Refining a nanobody against a Microbacteriaceae nucleotide pyrophosphohydrolase

The target was a nucleotide pyrophosphohydrolase from Microbacteriaceae, or possibly one domain of it, and the binder was a nanobody. All structures and binding effects described here were inferred by computation, and none was observed experimentally.

Target sequence: MTQDFATLNAHAMEVAAAYDDLSTKRIGRPWTNQEVALGFVGDVGDLAKIVMTLEGTRRIDGIGLEQLEHELCDAIWSCLVLADRFGIDIDEAFPRQMQDLVRHVSDLRADEASTDSATPAG

Starting nanobody: EVQLVESGGGLVQPGGSLTLSCAASGFTVGDYLSAWYRQAPGKKRELVAGITDVGVTLYMDSVKGRFTISRDNAKNSVYLQMNSLRAEDTAVYYCATRRREGGIPEFVWGQGTLVTVSS

Computed backbone of the complex, before any changes:
Amino acid sequence: MTQDFATLNAHAMEVAAAYDDLSTKRIGRPWTNQEVALGFVGDVGDLAKIVMTLEGTRRIDGIGLEQLEHELCDAIWSCLVLADRFGIDIDEAFPRQMQDLVRHVSDLRADEASTDSATPAG
Amino acid sequence: EVQLVESGGGLVQPGGSLTLSCAASGFTVGDYLSAWYRQAPGKKRELVAGITDVGVTLYMDSVKGRFTISRDNAKNSVYLQMNSLRAEDTAVYYCATRRREGGIPEFVWGQGTLVTVSS
């Protein structure tokens, strides 16, 4: 079953709430925004190591596509949590940014085509 | 068995220095995010410094420039160098590592080491 972005974001926030409960039991409070951000950098580091291992530039035993899937999901989750923490409506912002980039790339390709098609007088 | 053991706490005068050590066993500490937390009497436990598996560091503002977190992968250990210590740095300091088992993040915590900064 395919779910839309808003539904997936709501599920991500349910997970964030569960981790907040665990943190409250462990340290007496939810994670701060700085702690979430630090965790995200850790997730990006894990992701980079997995990609390097799968491409043969780094050796880490036990690494396969399942681990890549997990780390990609973790990185995406961290971005969604940060957006929520700062009041960014990411399910509106992300499609808008992608549309803006498609138009920007289209403009760049049109410019390249015009430059290539330009015929010198003479 | 997965374990973190802190050491290096003690009594020190203001302006002094201490190095805290956190030895990990049962896992490779350099593969994960590690952090030092502290808890002063009557206060909630707070993040002091963190270091990611790729070496990115973060510090709370009140310790920035005075404390340095580092990692020695050969010794499977994380360190906190504390310089220019102040009375408000008095706390139990905890080492923590964020591990993932089956995709679920779990913290491993040490038992803590007491730092007392007193004239």

Residues are numbered sequentially along each chain, not by an antibody scheme. The starting design sat on a mostly helical surface. Its Leu33 in CDR1 and Thr52, Val56 and Leu58 in CDR2 covered the patch around the target's Leu38, Val41 and Gly42. Framework residues met the target's Ile27, Arg29 and Glu35, while CDR3 reached the target's Tyr19, Trp31, Asp43 and Asp74. Each mutant was made from, and compared with, the best design so far, called the parent.

1. The first mutant had lysine in place of Arg100 and tyrosine in place of Pro105, both in CDR3. The arginine had formed salt bridges with the target's Asp43 and Asp74, and the proline had rested on its Tyr19. The result was a large predicted gain, and this mutant became the parent. Lys100 paired with the target's Glu71 and Asp74. Tyr105 lay against the target's Tyr19, Asp74 and Trp77, with a hydrogen bond to Asp43 and a backbone hydrogen bond to Tyr19. The binder's Leu47 and Ile104 also picked up contacts. The aromatic ring probably filled space that proline could not, though this comparison did not separate the mutations.

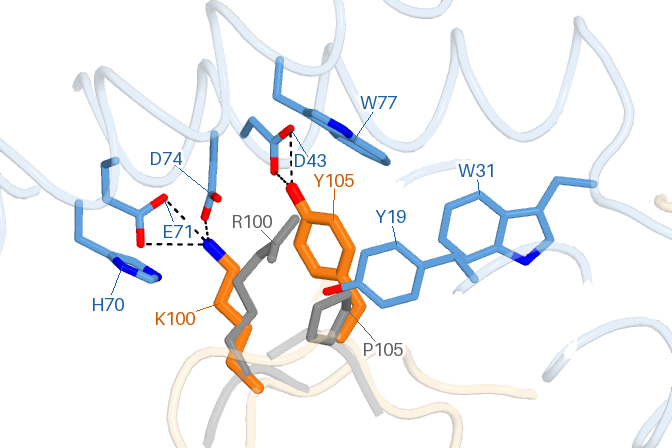
Lysine in place of Arg100 and tyrosine in place of Pro105, with old side chains gray, new ones orange, and target residues including Tyr19, Asp43, Asp74 and Trp77 blue. These views use one predicted model apiece and draw its polar contacts as dashes; the description keeps to bonds found in a majority of the models.

2. Threonine was tried in place of Asp53 in CDR2. The aspartate had made a salt bridge with the target's Lys49 but also sat near its negatively charged Asp46. This mutant was expected to be a stronger binder and was carried forward. Thr53 hydrogen-bonded to Asp46, suggesting that replacing repulsion with a neutral hydroxyl was worth more than the lost salt bridge.

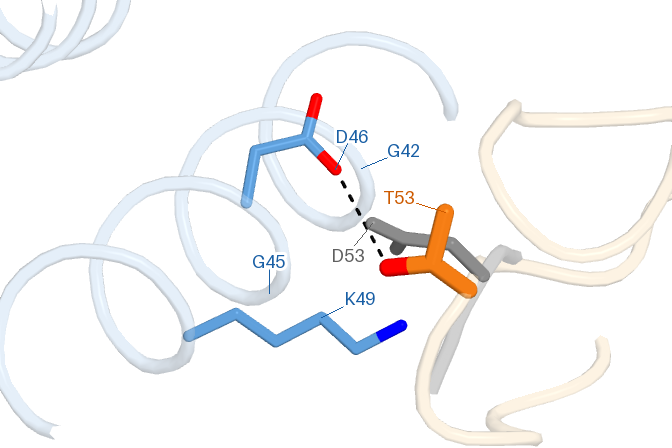
Threonine in place of Asp53, beside the target's Asp46 and Lys49.

3. This mutant carried tyrosine in place of Gly50, a CDR2 residue that only grazed the target's Leu38. A large predicted loss followed, and glycine stayed. The nanobody could not be placed reliably on the target, perhaps because there was no room for a ring so near the helix.

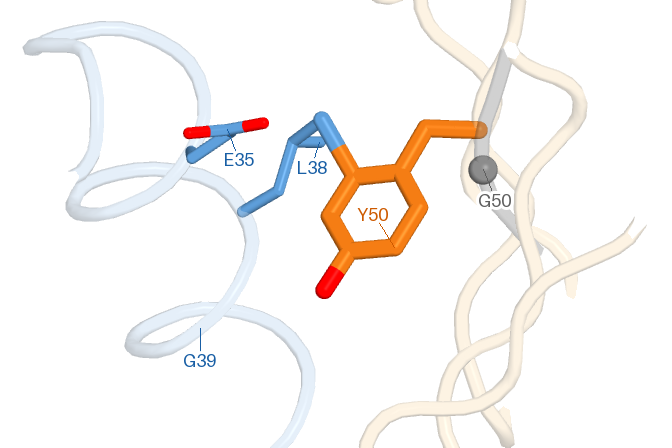
Tyrosine in place of Gly50, near the target's Glu35, Leu38 and Gly39.

4. Phenylalanine went in place of Leu58, which lay in CDR2 against the target's Leu38. The mutant was expected to be a much weaker binder and was dropped. No dependable binding position emerged. Although both side chains are hydrophobic, the larger, flat ring may have fitted where leucine did only poorly.

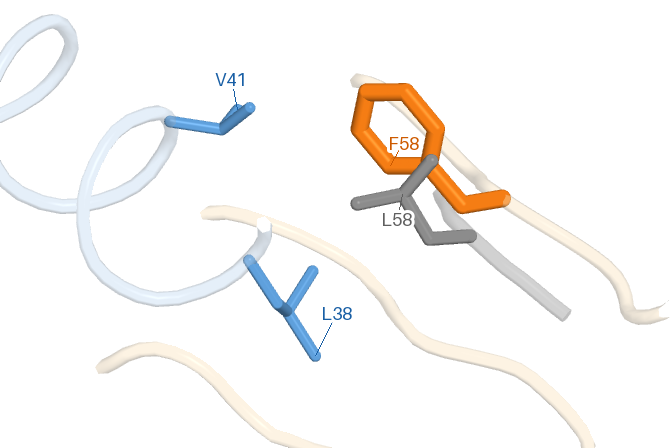
Phenylalanine in place of Leu58, with the target's Leu38 and Val41.

5. CDR3 received leucine in place of Arg98 and methionine in place of Tyr105. Arg98 had touched the target's Gly39, hydrogen-bonded to its backbone and formed a salt bridge with Asp43. Tyr105 had engaged the target's Tyr19, Asp43, Asp74 and Trp77. The predicted loss was large, so neither mutation was kept. The modelled complex was uncertain. Neither replacement could supply the polar bonds to Asp43, but their shares of the loss were unknown.

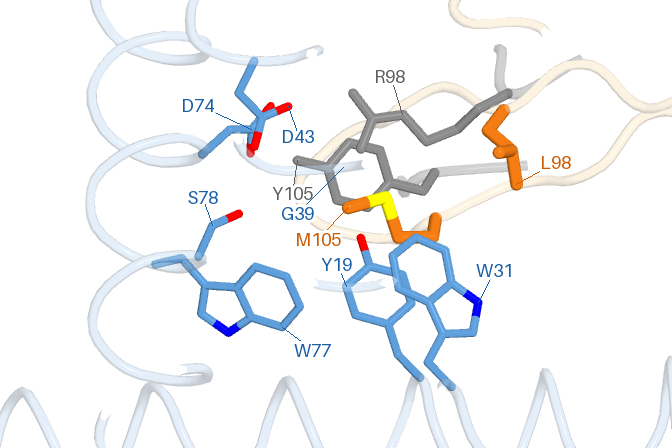
Leucine in place of Arg98 and methionine in place of Tyr105, laid onto the parent's pose near the target's Tyr19, Gly39, Asp43 and Trp77.

6. Proline in place of Tyr105 restored the starting residue where the ring had met the target's Tyr19, Asp43, Asp74 and Trp77. This brought a large predicted loss, and the parent stood. The mutant had no well-defined position on the target. Because Lys100 remained, this reversal showed that the tyrosine itself mattered in the parent, probably through both packing and hydrogen bonding.

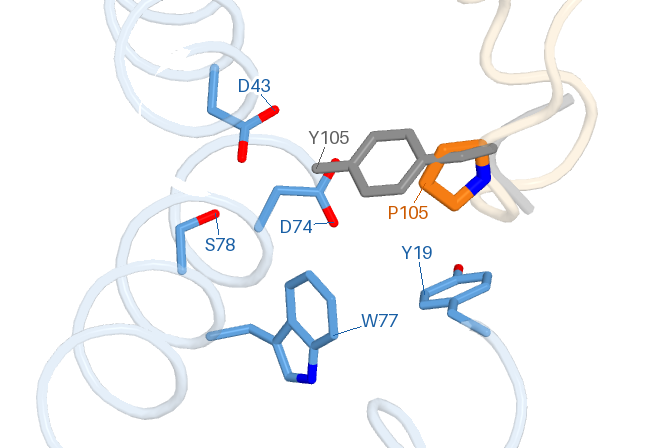
Proline in place of Tyr105, among the target's Tyr19, Asp43, Asp74 and Trp77.

7. Glutamine was put in place of Arg98, the CDR3 partner of the target's Gly39 and Asp43. Expected to be a much weaker binder, this mutant was set aside. Its contacts could not be modelled with confidence. Glutamine can donate hydrogen bonds, but it is shorter and neutral, so arginine's reach or charge likely mattered.

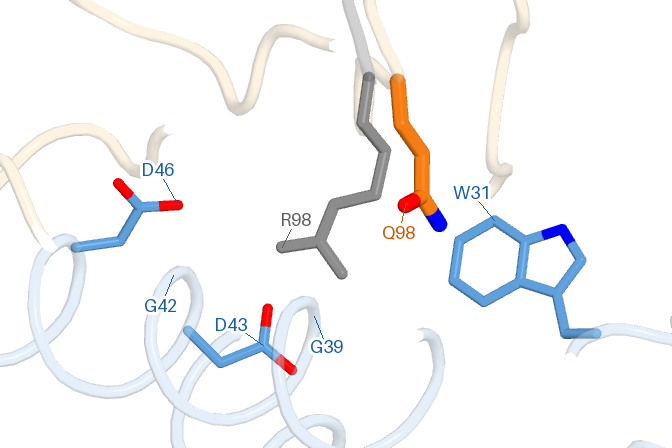
Glutamine in place of Arg98, near the target's Gly39 and Asp43.

8. Leucine in place of Ile104 was combined with proline in place of Tyr105. Both old CDR3 residues had touched the target's Tyr19, and the tyrosine also its Asp43, Asp74 and Trp77. The pair gave a large predicted loss and was discarded. No reliable complex emerged. Proline alone had already been damaging, so little could be learned about the leucine.

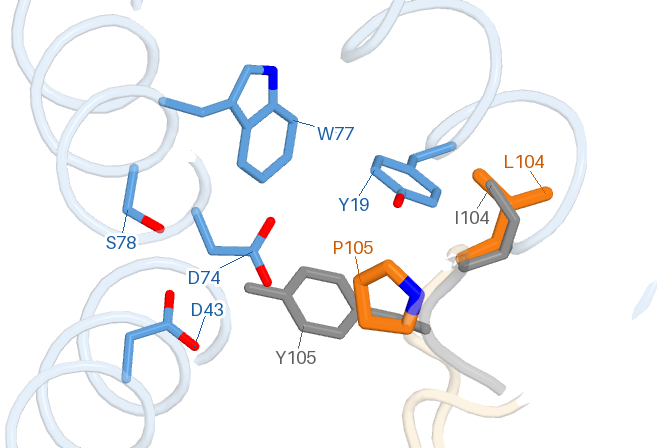
Leucine in place of Ile104 and proline in place of Tyr105, with the target's Tyr19, Asp74 and Trp77.

9. CDR2 received serine in place of Thr53, which had hydrogen-bonded to the target's Asp46. A predicted gain made this mutant the new parent. Serine kept the bond, and the binder's Lys100 gained a salt bridge with the target's Asp43. Removing a methyl group may have let the nanobody settle differently, although the local contacts did not explain the gain.

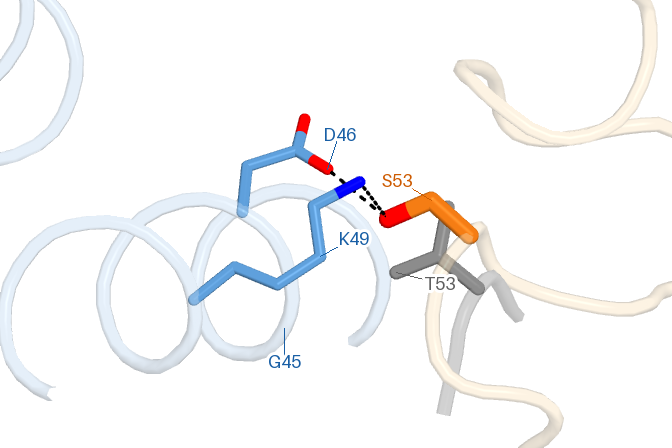
Serine in place of Thr53, beside the target's Gly45, Asp46 and Lys49.

10. Serine was tried in place of Phe107, whose ring in CDR3 leaned on the target's Trp31. The outcome was a large predicted loss, and phenylalanine was retained. Serine found no lasting partner, and the binder's Leu58, Ile104 and Tyr105 lost contact with the target's Val41, Tyr19 and Trp77, respectively. The aromatic pairing seemed to steady the wider interface.

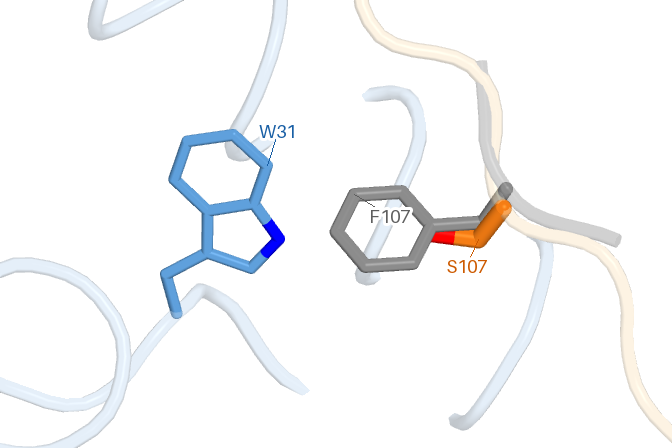
Serine in place of Phe107, next to the target's Trp31.

11. This mutant had phenylalanine in place of Leu33, the CDR1 residue resting on the target's Leu38. It was expected to be a far weaker binder and was not kept. Its placement was uncertain, possibly because the ring crowded a closely fitted patch.

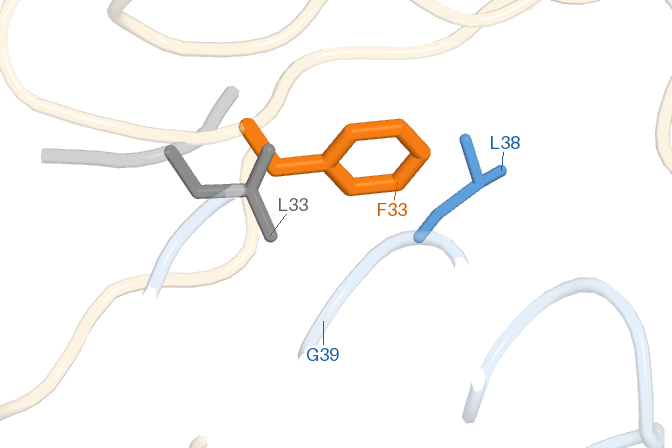
Phenylalanine in place of Leu33, with the target's Leu38 and Gly39.

12. Lysine went in place of Ser53, the CDR2 hydrogen-bond partner of the target's Asp46. A large predicted loss left the parent unchanged. No trustworthy arrangement was found. Lysine could in principle pair with Asp46, but it may have been too long for the site or repelled by the target's Lys49.

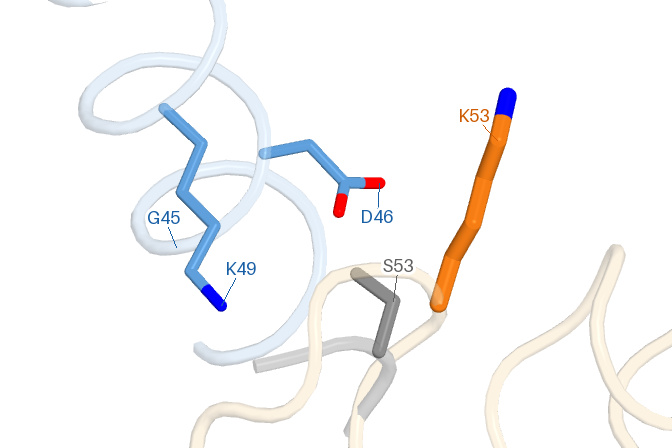
Lysine in place of Ser53, near the target's Asp46 and Lys49.

13. Glutamine in place of Leu33 in CDR1 came with proline in place of Gly50 in CDR2. The leucine had pressed against the target's Leu38, which the glycine only brushed. The mutant was expected to be a much weaker binder, and both mutations were dropped. Pro50 met Leu38, but Gln33 made only faint contact, and the binder's Tyr37, Leu47 and Leu58 lost packing against the target's Glu35, Leu38 and Val41, respectively. Added polarity, a constrained backbone or both could have been responsible.

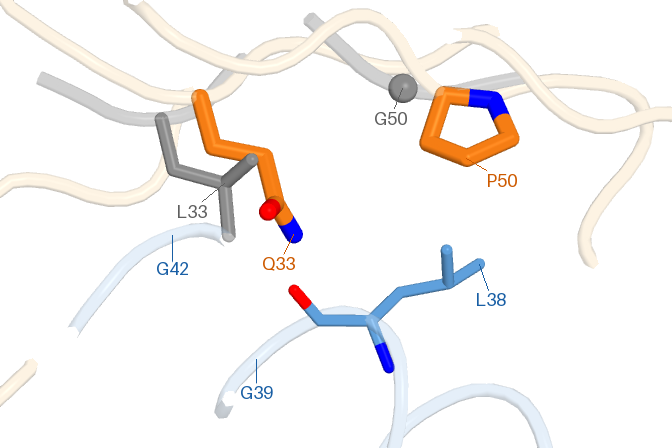
Glutamine in place of Leu33 and proline in place of Gly50, with the target's Leu38, Gly39 and Gly42.

14. Isoleucine in place of Asp31 in CDR1 accompanied lysine in place of Arg98 in CDR3. The aspartate had scarcely reached the target's Asp46 and Lys49, while the arginine had bonded to its Gly39 and Asp43. The predicted loss was large, and the parent remained. The binding position was unresolved. Lysine may have been unable to reproduce arginine's hydrogen bonds despite sharing its charge, but the isoleucine could also have contributed.

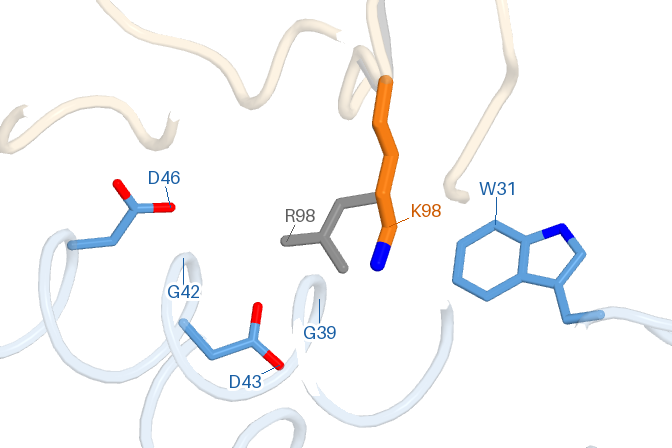
Lysine in place of Arg98, near the target's Gly39, Asp43 and Asp46.

15. Tyrosine was put in place of Lys100, which in the parent's CDR3 formed salt bridges with the target's Asp43, Asp46, Glu71 and Asp74. This mutant was expected to be a weaker binder and was not adopted. Tyr100 touched and hydrogen-bonded to the target's His70. The binder's Tyr105 gained a hydrogen bond to Asp74 but lost packing with the target's Tyr19 and Trp77, and its neighbour Ile104 also left Tyr19. A neutral ring probably suited the acidic cluster less well than a positive charge.

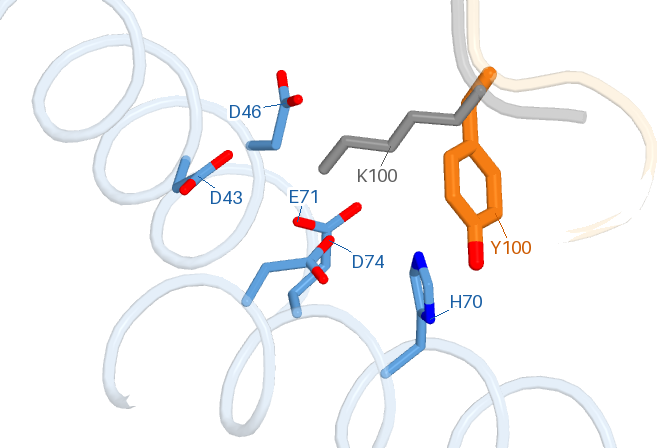
Tyrosine in place of Lys100, among the target's Asp43, Asp46, His70, Glu71 and Asp74.

The best design overall was mutant 9, with serine in place of Asp53, lysine in place of Arg100 and tyrosine in place of Pro105. It was expected to be a much stronger binder than the starting design, and its interface was modelled with confidence.

Final nanobody: EVQLVESGGGLVQPGGSLTLSCAASGFTVGDYLSAWYRQAPGKKRELVAGITSVGVTLYMDSVKGRFTISRDNAKNSVYLQMNSLRAEDTAVYYCATRRKEGGIYEFVWGQGTLVTVSS

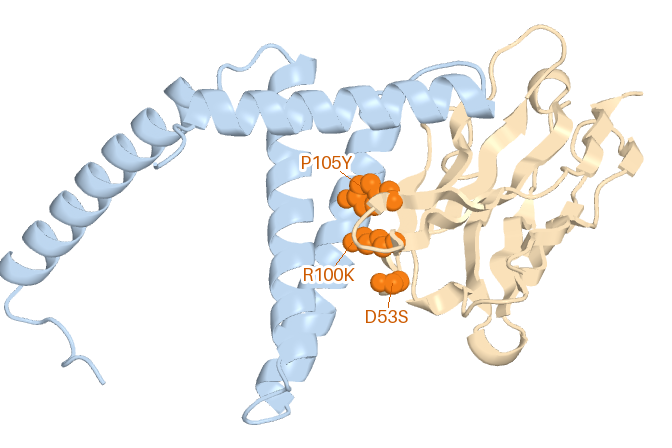
The whole final complex, with the target pale blue, the binder pale orange, and the binder's Ser53, Lys100 and Tyr105 side chains as orange spheres.

Against this target, the predictions favored a CDR3 that combined positive charge with aromatic packing. Arg98 served the target's Gly39 and Asp43, and Lys100 faced its acidic cluster, although lysine was never compared with arginine there on its own. Tyr105 lay against the target's Tyr19 and Trp77, and Phe107 against its Trp31. At binder position 53, a small, neutral hydroxyl side chain fared better than aspartate or lysine, with serine best. Around the target's Leu38, the predictions favored keeping the binder's Leu33, Gly50 and Leu58. They argued against aromatic bulk at those positions, and against removing the charges at 98 and 100 or the aromatic rings at 105 and 107.